Fitting an antibody to a Rieske iron-sulfur protein

A surface rich in glycine and proline offers a binder few side chains to grip. Recognition must draw on what is available: exposed peptide groups, small polar residues and nonpolar patches. This is the problem posed by a site on the ubiquinol-cytochrome c reductase iron-sulfur subunit from Actinomycetes.

The target sequence is MAPTSVASAPAGDGAGGGDGAGLARTADIPEGGGKIFADRKIVVVQPTAGEFRAFSATCTHQGCTVDNVSGGMINCPCHGSMFNLDGTVMGGPATRPLPQVQIKVDGDTISLA

The starting antibody Fv is VH: QVQLQESGAELVRPGASVKLSCKASGYTFTNFYMNWVKQRPGQGLEWIGNIDAKSGSTNYNQKFKDKATLTVDKSSNTAYIQLSSPTSEDSAVYYCTRFRVPNDYWGQGTTLTVSA VL: DIQLTQSPALMSASPGEKVTMTCSASSSIANVYWYQQKPRSSPKPWIYLTSNLASGVPARFSGSGSGTSYSLTISSMEAEDAATYYCQQINLYSSTFGGGTKLELK

Predicted structure:
Amino acid sequence: MAPTSVASAPAGDGAGGGDGAGLARTADIPEGGGKIFADRKIVVVQPTAGEFRAFSATCTHQGCTVDNVSGGMINCPCHGSMFNLDGTVMGGPATRPLPQVQIKVDGDTISLA
Amino acid sequence: QVQLQESGAELVRPGASVKLSCKASGYTFTNFYMNWVKQRPGQGLEWIGNIDAKSGSTNYNQKFKDKATLTVDKSSNTAYIQLSSPTSEDSAVYYCTRFRVPNDYWGQGTTLTVSA
Amino acid sequence: DIQLTQSPALMSASPGEKVTMTCSASSSIANVYWYQQKPRSSPKPWIYLTSNLASGVPARFSGSGSGTSYSLTISSMEAEDAATYYCQQINLYSSTFGGGTKLELK
């Protein structure tokens, strides 16, 4: 019962707002927060205004999907691991940072690089 | 400048419920958890629990889950801890604190005295 | 539930001495956080993410460790360093502090 999210490749560069176009709009990502794209196993954050980063949403402890960006942290619900918005571990039991995911911000559109 | 301003010292009788407050300023209150920490005279620090200032969701240290109730008022940027049925064991300084993003901030502490 | 044990509970050091105190976890954790507390004051953040000094902390302080074993070191004791030091582990559901190490000036 793995997610079926890998069946779709993104469509071409930002041409429309449909599924498979860009990953997200910059307006969708709260400043000081982020948004999880669980079907793609990606979390996108905006640590400071205009600065966007993305990480794997797969918790480095035992592979749970992080499920929220709250309290200024990326949170894994399974055992309470917390990750800073630079992907580093704030608190375990995870011990390794979330792997970075390359993204491109073009205007107000965020896409996978 | 982040500030956490706690309510003033309280003197209560055993059993009289008490509610302590922590008013936050200098940051977006709803973006962070608020934590509460207890310190009895001459003793170490104990984590009581946290509350997500946006949703109101809480996590408690099991030792305090029947003693403490954490709430927030988003409109006034204020977090609260309510202590039920206080005893002399509840006499302590209570701190509110915002952990580690990017710097911890601690309130000045509220001294609660429960006198027989 | 993670237990943090600090050692020693009480120690003293003369100016210029190297000081090392430890924080041991009952099972593996990712990081510890250290706080300095002086009488009648709230705890002050001192070291975060195991080894990073908080703003304003003198360079004579350092933190290290991994797994279950962590330490705070003062390379050369100064009178102002006399305080109680607490370690902490942070978890969304259950955070804990060590019992503290009280450092006195000899």
């Amino acid at each position: 019962m793995a997610p079926t999210s890998v069946a779709s490749a993104p469509a071409g560069d930002g041409a429309g707002g449909g599924d498979g176009a860009g990953l997200a709009r910059t307006a969708d990502i709260p400043e000081g927060g982020g948004k999880i794209f669980a079907d793609r196993k990606i979390v996108v954050v905006q640590p400071t205004a205009g600065e966007f980063r993305a990480f794997s949403a797969t918790c480095t402890h035992q592979g749970c999907t992080v499920d929220n960006v709250s309290g200024g942290m990326i949170n894994c619900p399974c055992h309470g691991s917390m990750f800073n918005l630079d992907g580093t571990v704030m608190g375990g039991p995870a011990t390794r940072p979330l792997p970075q995911v390359q993204i491109k911000v073009d205007g107000d559109t965020i896409s996978l690089a | 400048q982040v500030q956490l301003q706690e309510s003033g010292a309280e003197l209560v009788r055993p059993g009289a419920s008490v509610k302590l407050s922590c008013k936050a300023s200098g940051y977006t209150f709803t973006n962070f958890y608020m934590n509460w920490v207890k310190q009895r005279p001459g003793q170490g620090l104990e984590w009581i629990g946290n509350i997500d200032a946006k949703s109101g969701s809480t996590n408690y240290n099991q030792k305090f889950k029947d003693k403490a109730t954490l709430t927030v008022d988003k409109s006034s940027n204020t977090a609260y801890i309510q202590l039920s049925s206080p005893t002399s064991e509840d006499s302590a300084v209570y701190y509110c604190t915002r952990f580690r993003v990017p710097n911890d901030y601690w309130g000045q502490g509220t001294t609660l005295t429960v006198s027989a | 539930d993670i237990q943090l044990t600090q050692s020693p509970a009480l120690m003293s050091a003369s100016p210029g001495e190297k000081v090392t105190m430890t924080c041991s976890a009952s099972s593996s954790i990712a990081n510890v956080y250290w706080y300095q507390q002086k009488p009648r004051s709230s705890p002050k953040p001192w070291i975060y993410l195991t080894s990073n000094l908080a703003s304003g902390v003198p360079a004579r302080f350092s933190g290290s460790g991994s797994g279950t074993s962590y330490s705070l070191t003062i390379s050369s004791m100064e009178a102002e360093d006399a305080a109680t030091y607490y370690c902490q582990q942070i978890n969304l559901y259950s955070s804990t502090f060590g019992g503290g190490t009280k450092l006195e000036l000899k």

All structures and binding outcomes here come from computed models of the complex, not from measurement. Residues are numbered sequentially along each chain, with H: marking the heavy chain, L: the light chain and no prefix the target. Each round is compared with the parent, the best design so far.

At the start, H:N31 and H:Y33 meet the target stretch from S70 to G72. Light-chain CDR1 lies against V89, M90 and T95, while L:N91, L:L92 and L:Y93 hydrogen-bond to the backbone around P77, H79, G80 and G92.

Round 1 swaps Y to H at position H:33 and N to F at position L:31. Against the parent, the pair is predicted to leave a far poorer binder. H:Y33 rests on S70 and G71, and L:N31 hydrogen-bonds to the V89 backbone, a bond that a phenyl ring cannot make. The variant cannot be placed reliably, so its contacts are unknown and the parent stays.

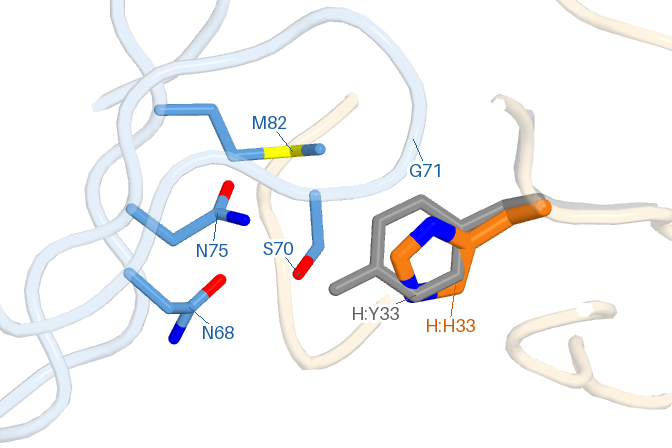
Y to H at H:33, overlaid on the parent's pose near S70, G71 and N75, with the old side chain gray, the new one orange and target residues blue. The close-ups each come from a single predicted structure, whose polar contacts are dashed; a bond that most other predictions lack is treated as absent in the text.

Round 2 swaps D to E at position H:104. Applied to this binder, the swap is predicted to be beneficial. Neither acid keeps a steady hold on the target. Elsewhere, H:Y33 gains contact with M73, H:F99 with M90 and H:R100 with G72, while L:Y33 stops leaning on M90. The longer side chain may act indirectly by adjusting heavy-chain CDR3. This variant becomes the parent.

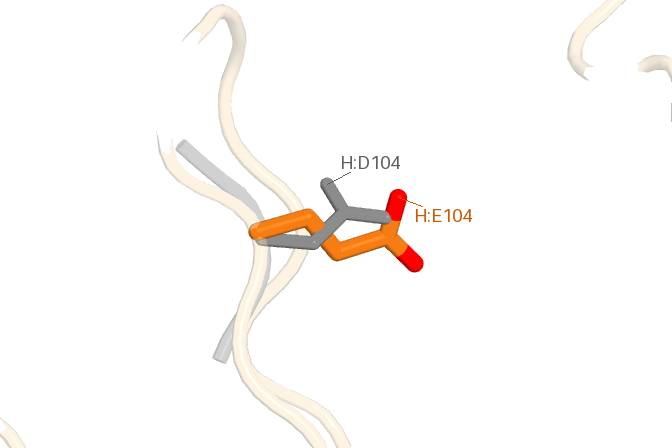
D to E at H:104, with no target residue close enough to draw.

Round 3 swaps R to S at position H:100 and N to Y at position L:31. For binding to the target, the pair is predicted to be very harmful, and it is dropped. The parent's arginine touches G72 and its asparagine bonds to V89, but the variant finds no dependable pose. A second aromatic at L:31 suggests crowding there, although both came with another swap.

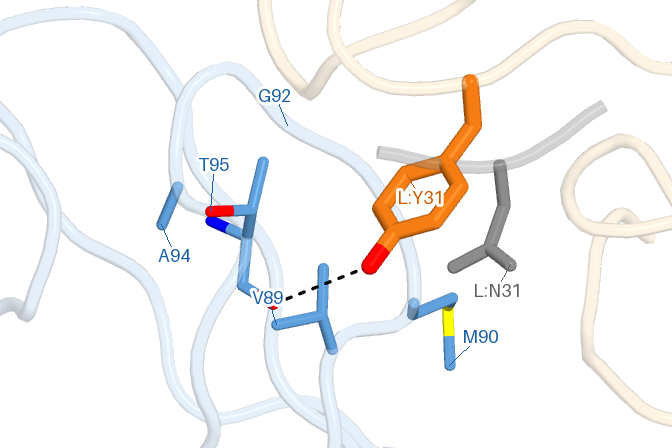
N to Y at L:31, near V89, M90 and T95.

Round 4 swaps N to P at position H:103. Under this swap, predicted affinity moves sharply downward, and the parent stays. H:N103 has no lasting target contact, yet the variant's position on the target becomes uncertain. Proline removes a backbone NH and restricts the chain, so it may distort heavy-chain CDR3.

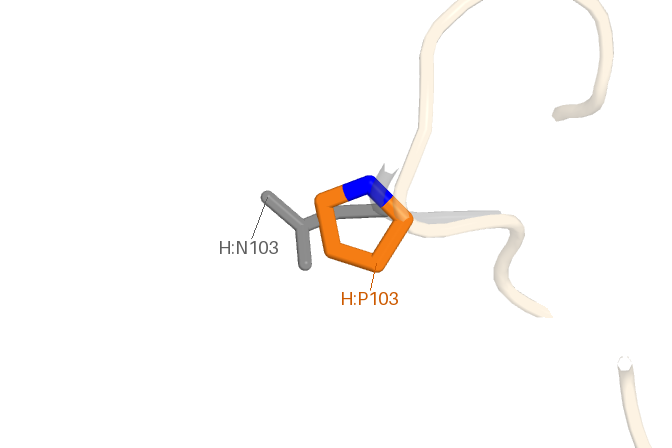
N to P at H:103, overlaid on the parent's pose, with no target residue close enough to draw.

Round 5 swaps F to W at position H:32 and N to Q at position L:91. Against the parent, the predicted result is a much poorer binder, which is set aside. H:F32 only grazes G71, whereas L:N91 sits against G80 and bonds to the backbone of H79 and G92. No trustworthy pose emerges. Glutamine may carry its amide too far, but the bulkier tryptophan could also be responsible.

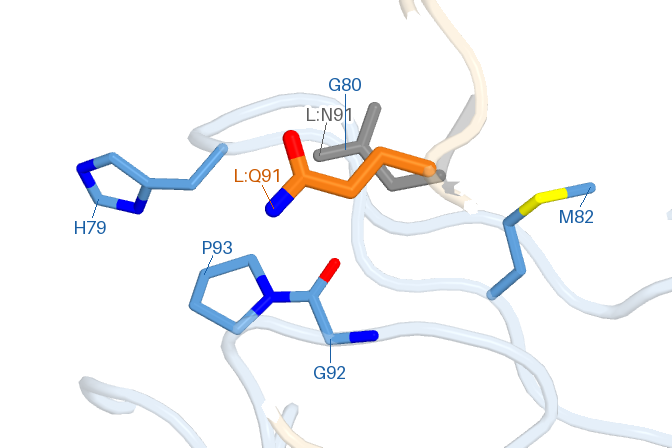
N to Q at L:91, near H79, G80 and G92.

Round 6 swaps N to G at position L:91. Applied alone, this is predicted to be detrimental, so asparagine stays. The bonds to H79 and G92 vanish, and glycine merely brushes G80, M82 and G92. L:I90 gains a backbone bond to G92 and H:Y33 moves from M73 to M82, while H:R100 leaves G72. This single swap supports the inference that a short amide suits the exposed backbone here.

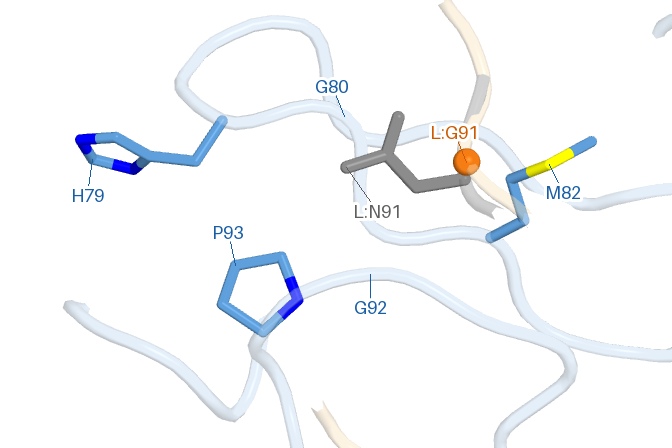
N to G at L:91, near H79, G80, M82 and G92.

Round 7 swaps Y to R at position H:33 and A to V at position L:30. For binding, the pair is predicted to be roughly inconsequential and is not kept. Arginine gives up the tyrosine's contacts with S70, G71 and M73, while valine adds V89 to alanine's contact with T95. H:F32 settles against G71, and H:V101 and L:L49 against M90, but H:N31 and H:R100 lose G72. New nonpolar contacts may offset the losses.

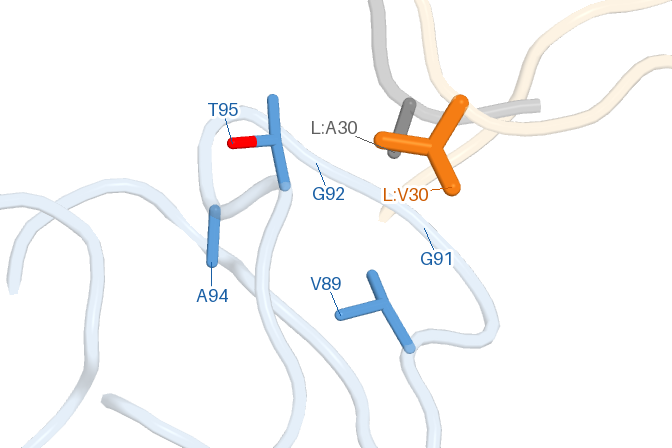
A to V at L:30, near V89 and T95.

Round 8 swaps S to A at position H:57 and N to P at position L:31. Under these swaps, predicted affinity moves upward, and both enter the parent. Neither residue at H:57 engages the target steadily. Proline trades the hydrogen bond to V89 for nonpolar contact with V89 and M90. H:Y33 shifts from M73 to M82 and bonds to N75, H:V101 reaches M90, and H:R100 leaves G72. A compact ring plausibly fits where aromatics may not, though H:A57 could share the credit.

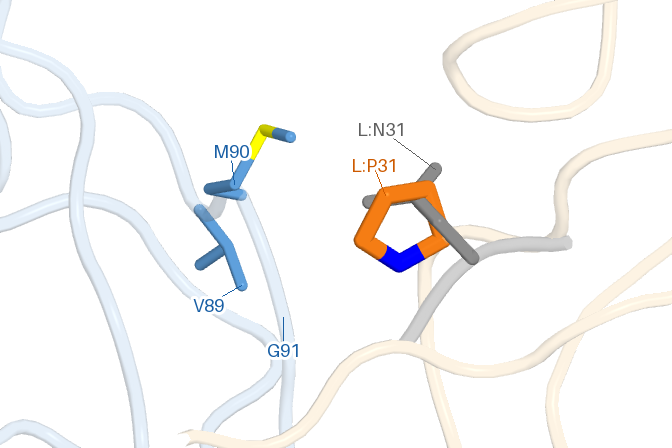
N to P at L:31, near V89, M90 and G91.

Round 9 swaps Y to L at position H:33 and S to Q at position L:28. Against the parent, these are predicted to leave a far weaker binder, and neither is kept. Leucine touches G71 and M73 but loses S70, M82 and the hydrogen bond to N75. Position L:28 has no steady contact in either form. Despite small gains elsewhere, L:Y33 loses its nonpolar contact with M90 and L:N91 its bond to G80. Losing tyrosine may matter, though round 7 shows that it can be replaced in another setting.

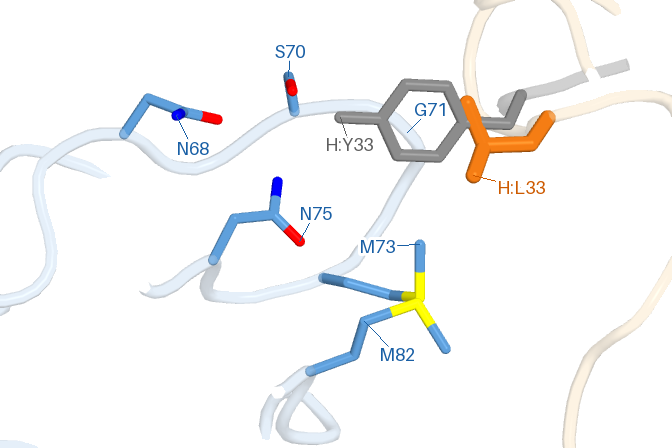
Y to L at H:33, near S70, G71, M73, N75 and M82.

Round 10 swaps I to H at position L:90 and Y to H at position L:93. Applied to this binder, the pair is predicted to be strongly detrimental and is discarded. L:H90 loses the backbone bond to G92 and only skims the surface. L:H93 still touches P77 and G80 but loses H79 and the bond to the P77 backbone, perhaps because it lacks tyrosine's reach. H:Y33 also exchanges N75 and M82 for a bond to S70 and contact with M73.

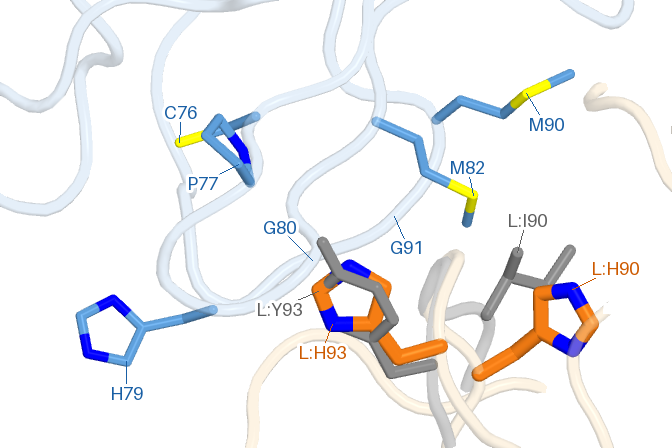
I to H at L:90 and Y to H at L:93, near P77, H79, G80 and M82.

Round 11 swaps I to L at position L:90 and Y to N at position L:93. For binding, this pair is predicted to be very harmful as well, and the parent stands. The parent's bonds to G92 and P77 are again at stake, but no reliable pose is available to inspect. Leucine is the milder change, which casts suspicion on the loss of tyrosine without isolating it.

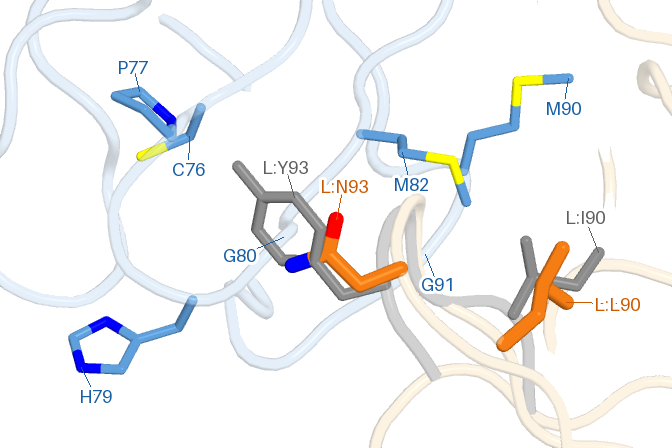
I to L at L:90 and Y to N at L:93, near P77, H79, G80 and M90.

Round 12 swaps F to N at position H:99 and Y to L at position L:33. Under these swaps, predicted affinity hardly moves, and the parent is retained. Asparagine touches M90 as phenylalanine does. Leucine loses the tyrosine's contact with M90 and its bond to that residue's backbone, while H:V101 gains N84. The flexible methionine seems to accept different neighbors.

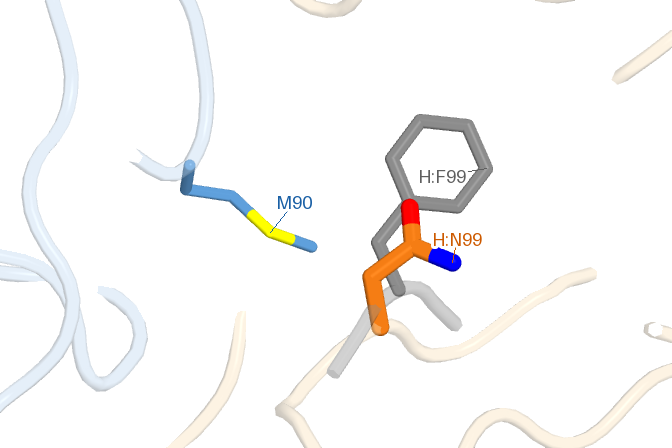
F to N at H:99, beside M90.

Round 13 swaps D to N at position H:52 and R to K at position H:100. Against the parent, the prediction is a far poorer binder, so neither carries forward. H:D52 lies at the fringe of S70 and G71, and asparagine forms a hydrogen bond to S70. Lysine loses arginine's faint contact with M73 and M90. The pose shifts, separating H:Y33 from N75 and M82, and L:A30 from T95. The new bond apparently cannot repay these losses.

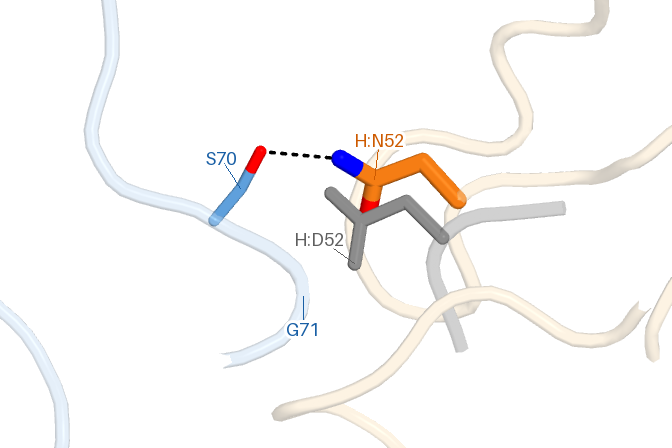
D to N at H:52, near S70 and G71.

Round 14 swaps A to P at position H:53 and R to H at position H:100. Applied to this binder, the pair is predicted to be beneficial, and it defines the new parent. Position H:53 has no steady target contact before or after. Histidine, like arginine, brushes M73 and M90, and it also grazes G72. Such faint contacts do not explain the gain. Proline may stiffen heavy-chain CDR2, but that is conjecture.

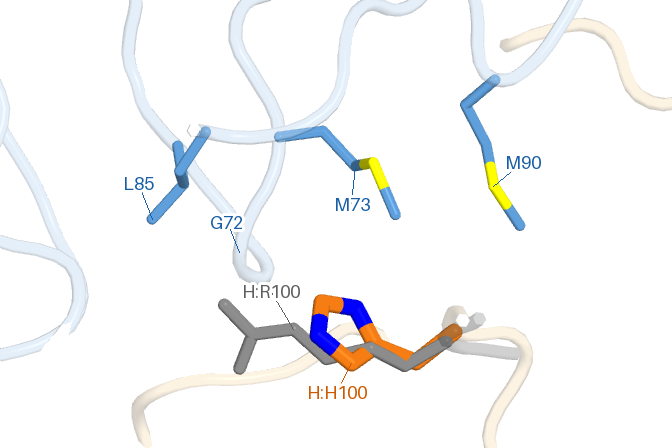
R to H at H:100, near G72, M73 and M90.

Round 15 swaps D to N at position H:52 and K to R at position H:54. For binding, the pair is predicted to be harmful and is not adopted. Asparagine only grazes S70, and arginine loses lysine's slight touch on P30. H:Y33 gains a bond to S70 but loses M82 and its bonds to G71 and N75, which new contacts from H:F99 and L:P31 seem not to offset. H:N52 has now twice accompanied a displaced H:Y33, suggesting that aspartate helps position it.

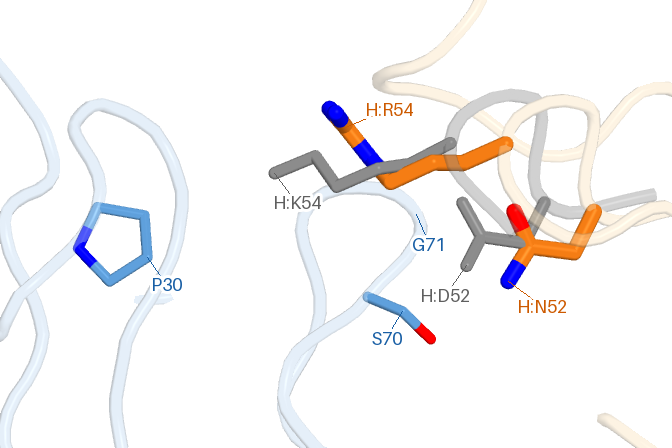
D to N at H:52 and K to R at H:54, near P30, S70 and G71.

The best design overall comes from round 14 and carries H:P53, H:A57, H:H100, H:E104 and L:P31. It is predicted to bind far better than the start, with a confidently modeled interface.

Its sequence is VH: QVQLQESGAELVRPGASVKLSCKASGYTFTNFYMNWVKQRPGQGLEWIGNIDPKSGATNYNQKFKDKATLTVDKSSNTAYIQLSSPTSEDSAVYYCTRFHVPNEYWGQGTTLTVSA VL: DIQLTQSPALMSASPGEKVTMTCSASSSIAPVYWYQQKPRSSPKPWIYLTSNLASGVPARFSGSGSGTSYSLTISSMEAEDAATYYCQQINLYSSTFGGGTKLELK

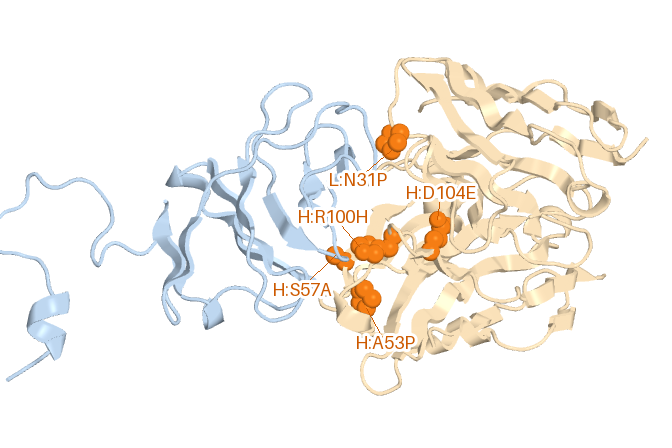
The final complex, with the target pale blue, the binder pale orange and side chains that differ from the start as orange spheres.

The predictions favor a binder that satisfies this target's exposed backbone and covers its nonpolar patches. Light-chain CDR3 supplies a short amide at L:91 for H79, G80 and G92, a leucine at L:92 against N75, G80 and M82, and a tyrosine at L:93 over P77. On the heavy chain, H:N31 pairs its backbone with G72, while H:Y33 spans S70, G71 and M82 and bonds to N75. Small nonpolar residues at L:30 and L:31 suit T95, V89 and M90. H:F99, H:V101 and L:Y33 also surround M90, where there appears to be more latitude.

The predictions also favor glutamate at H:104 and, as a pair, proline at H:53 with histidine at H:100. They argue most directly against glycine at L:91 and proline at H:103. With less certainty, because the swaps came in pairs, they discourage aromatics at L:31, smaller residues at L:93, histidine or leucine at H:33 and L:90, serine or lysine at H:100, and asparagine at H:52.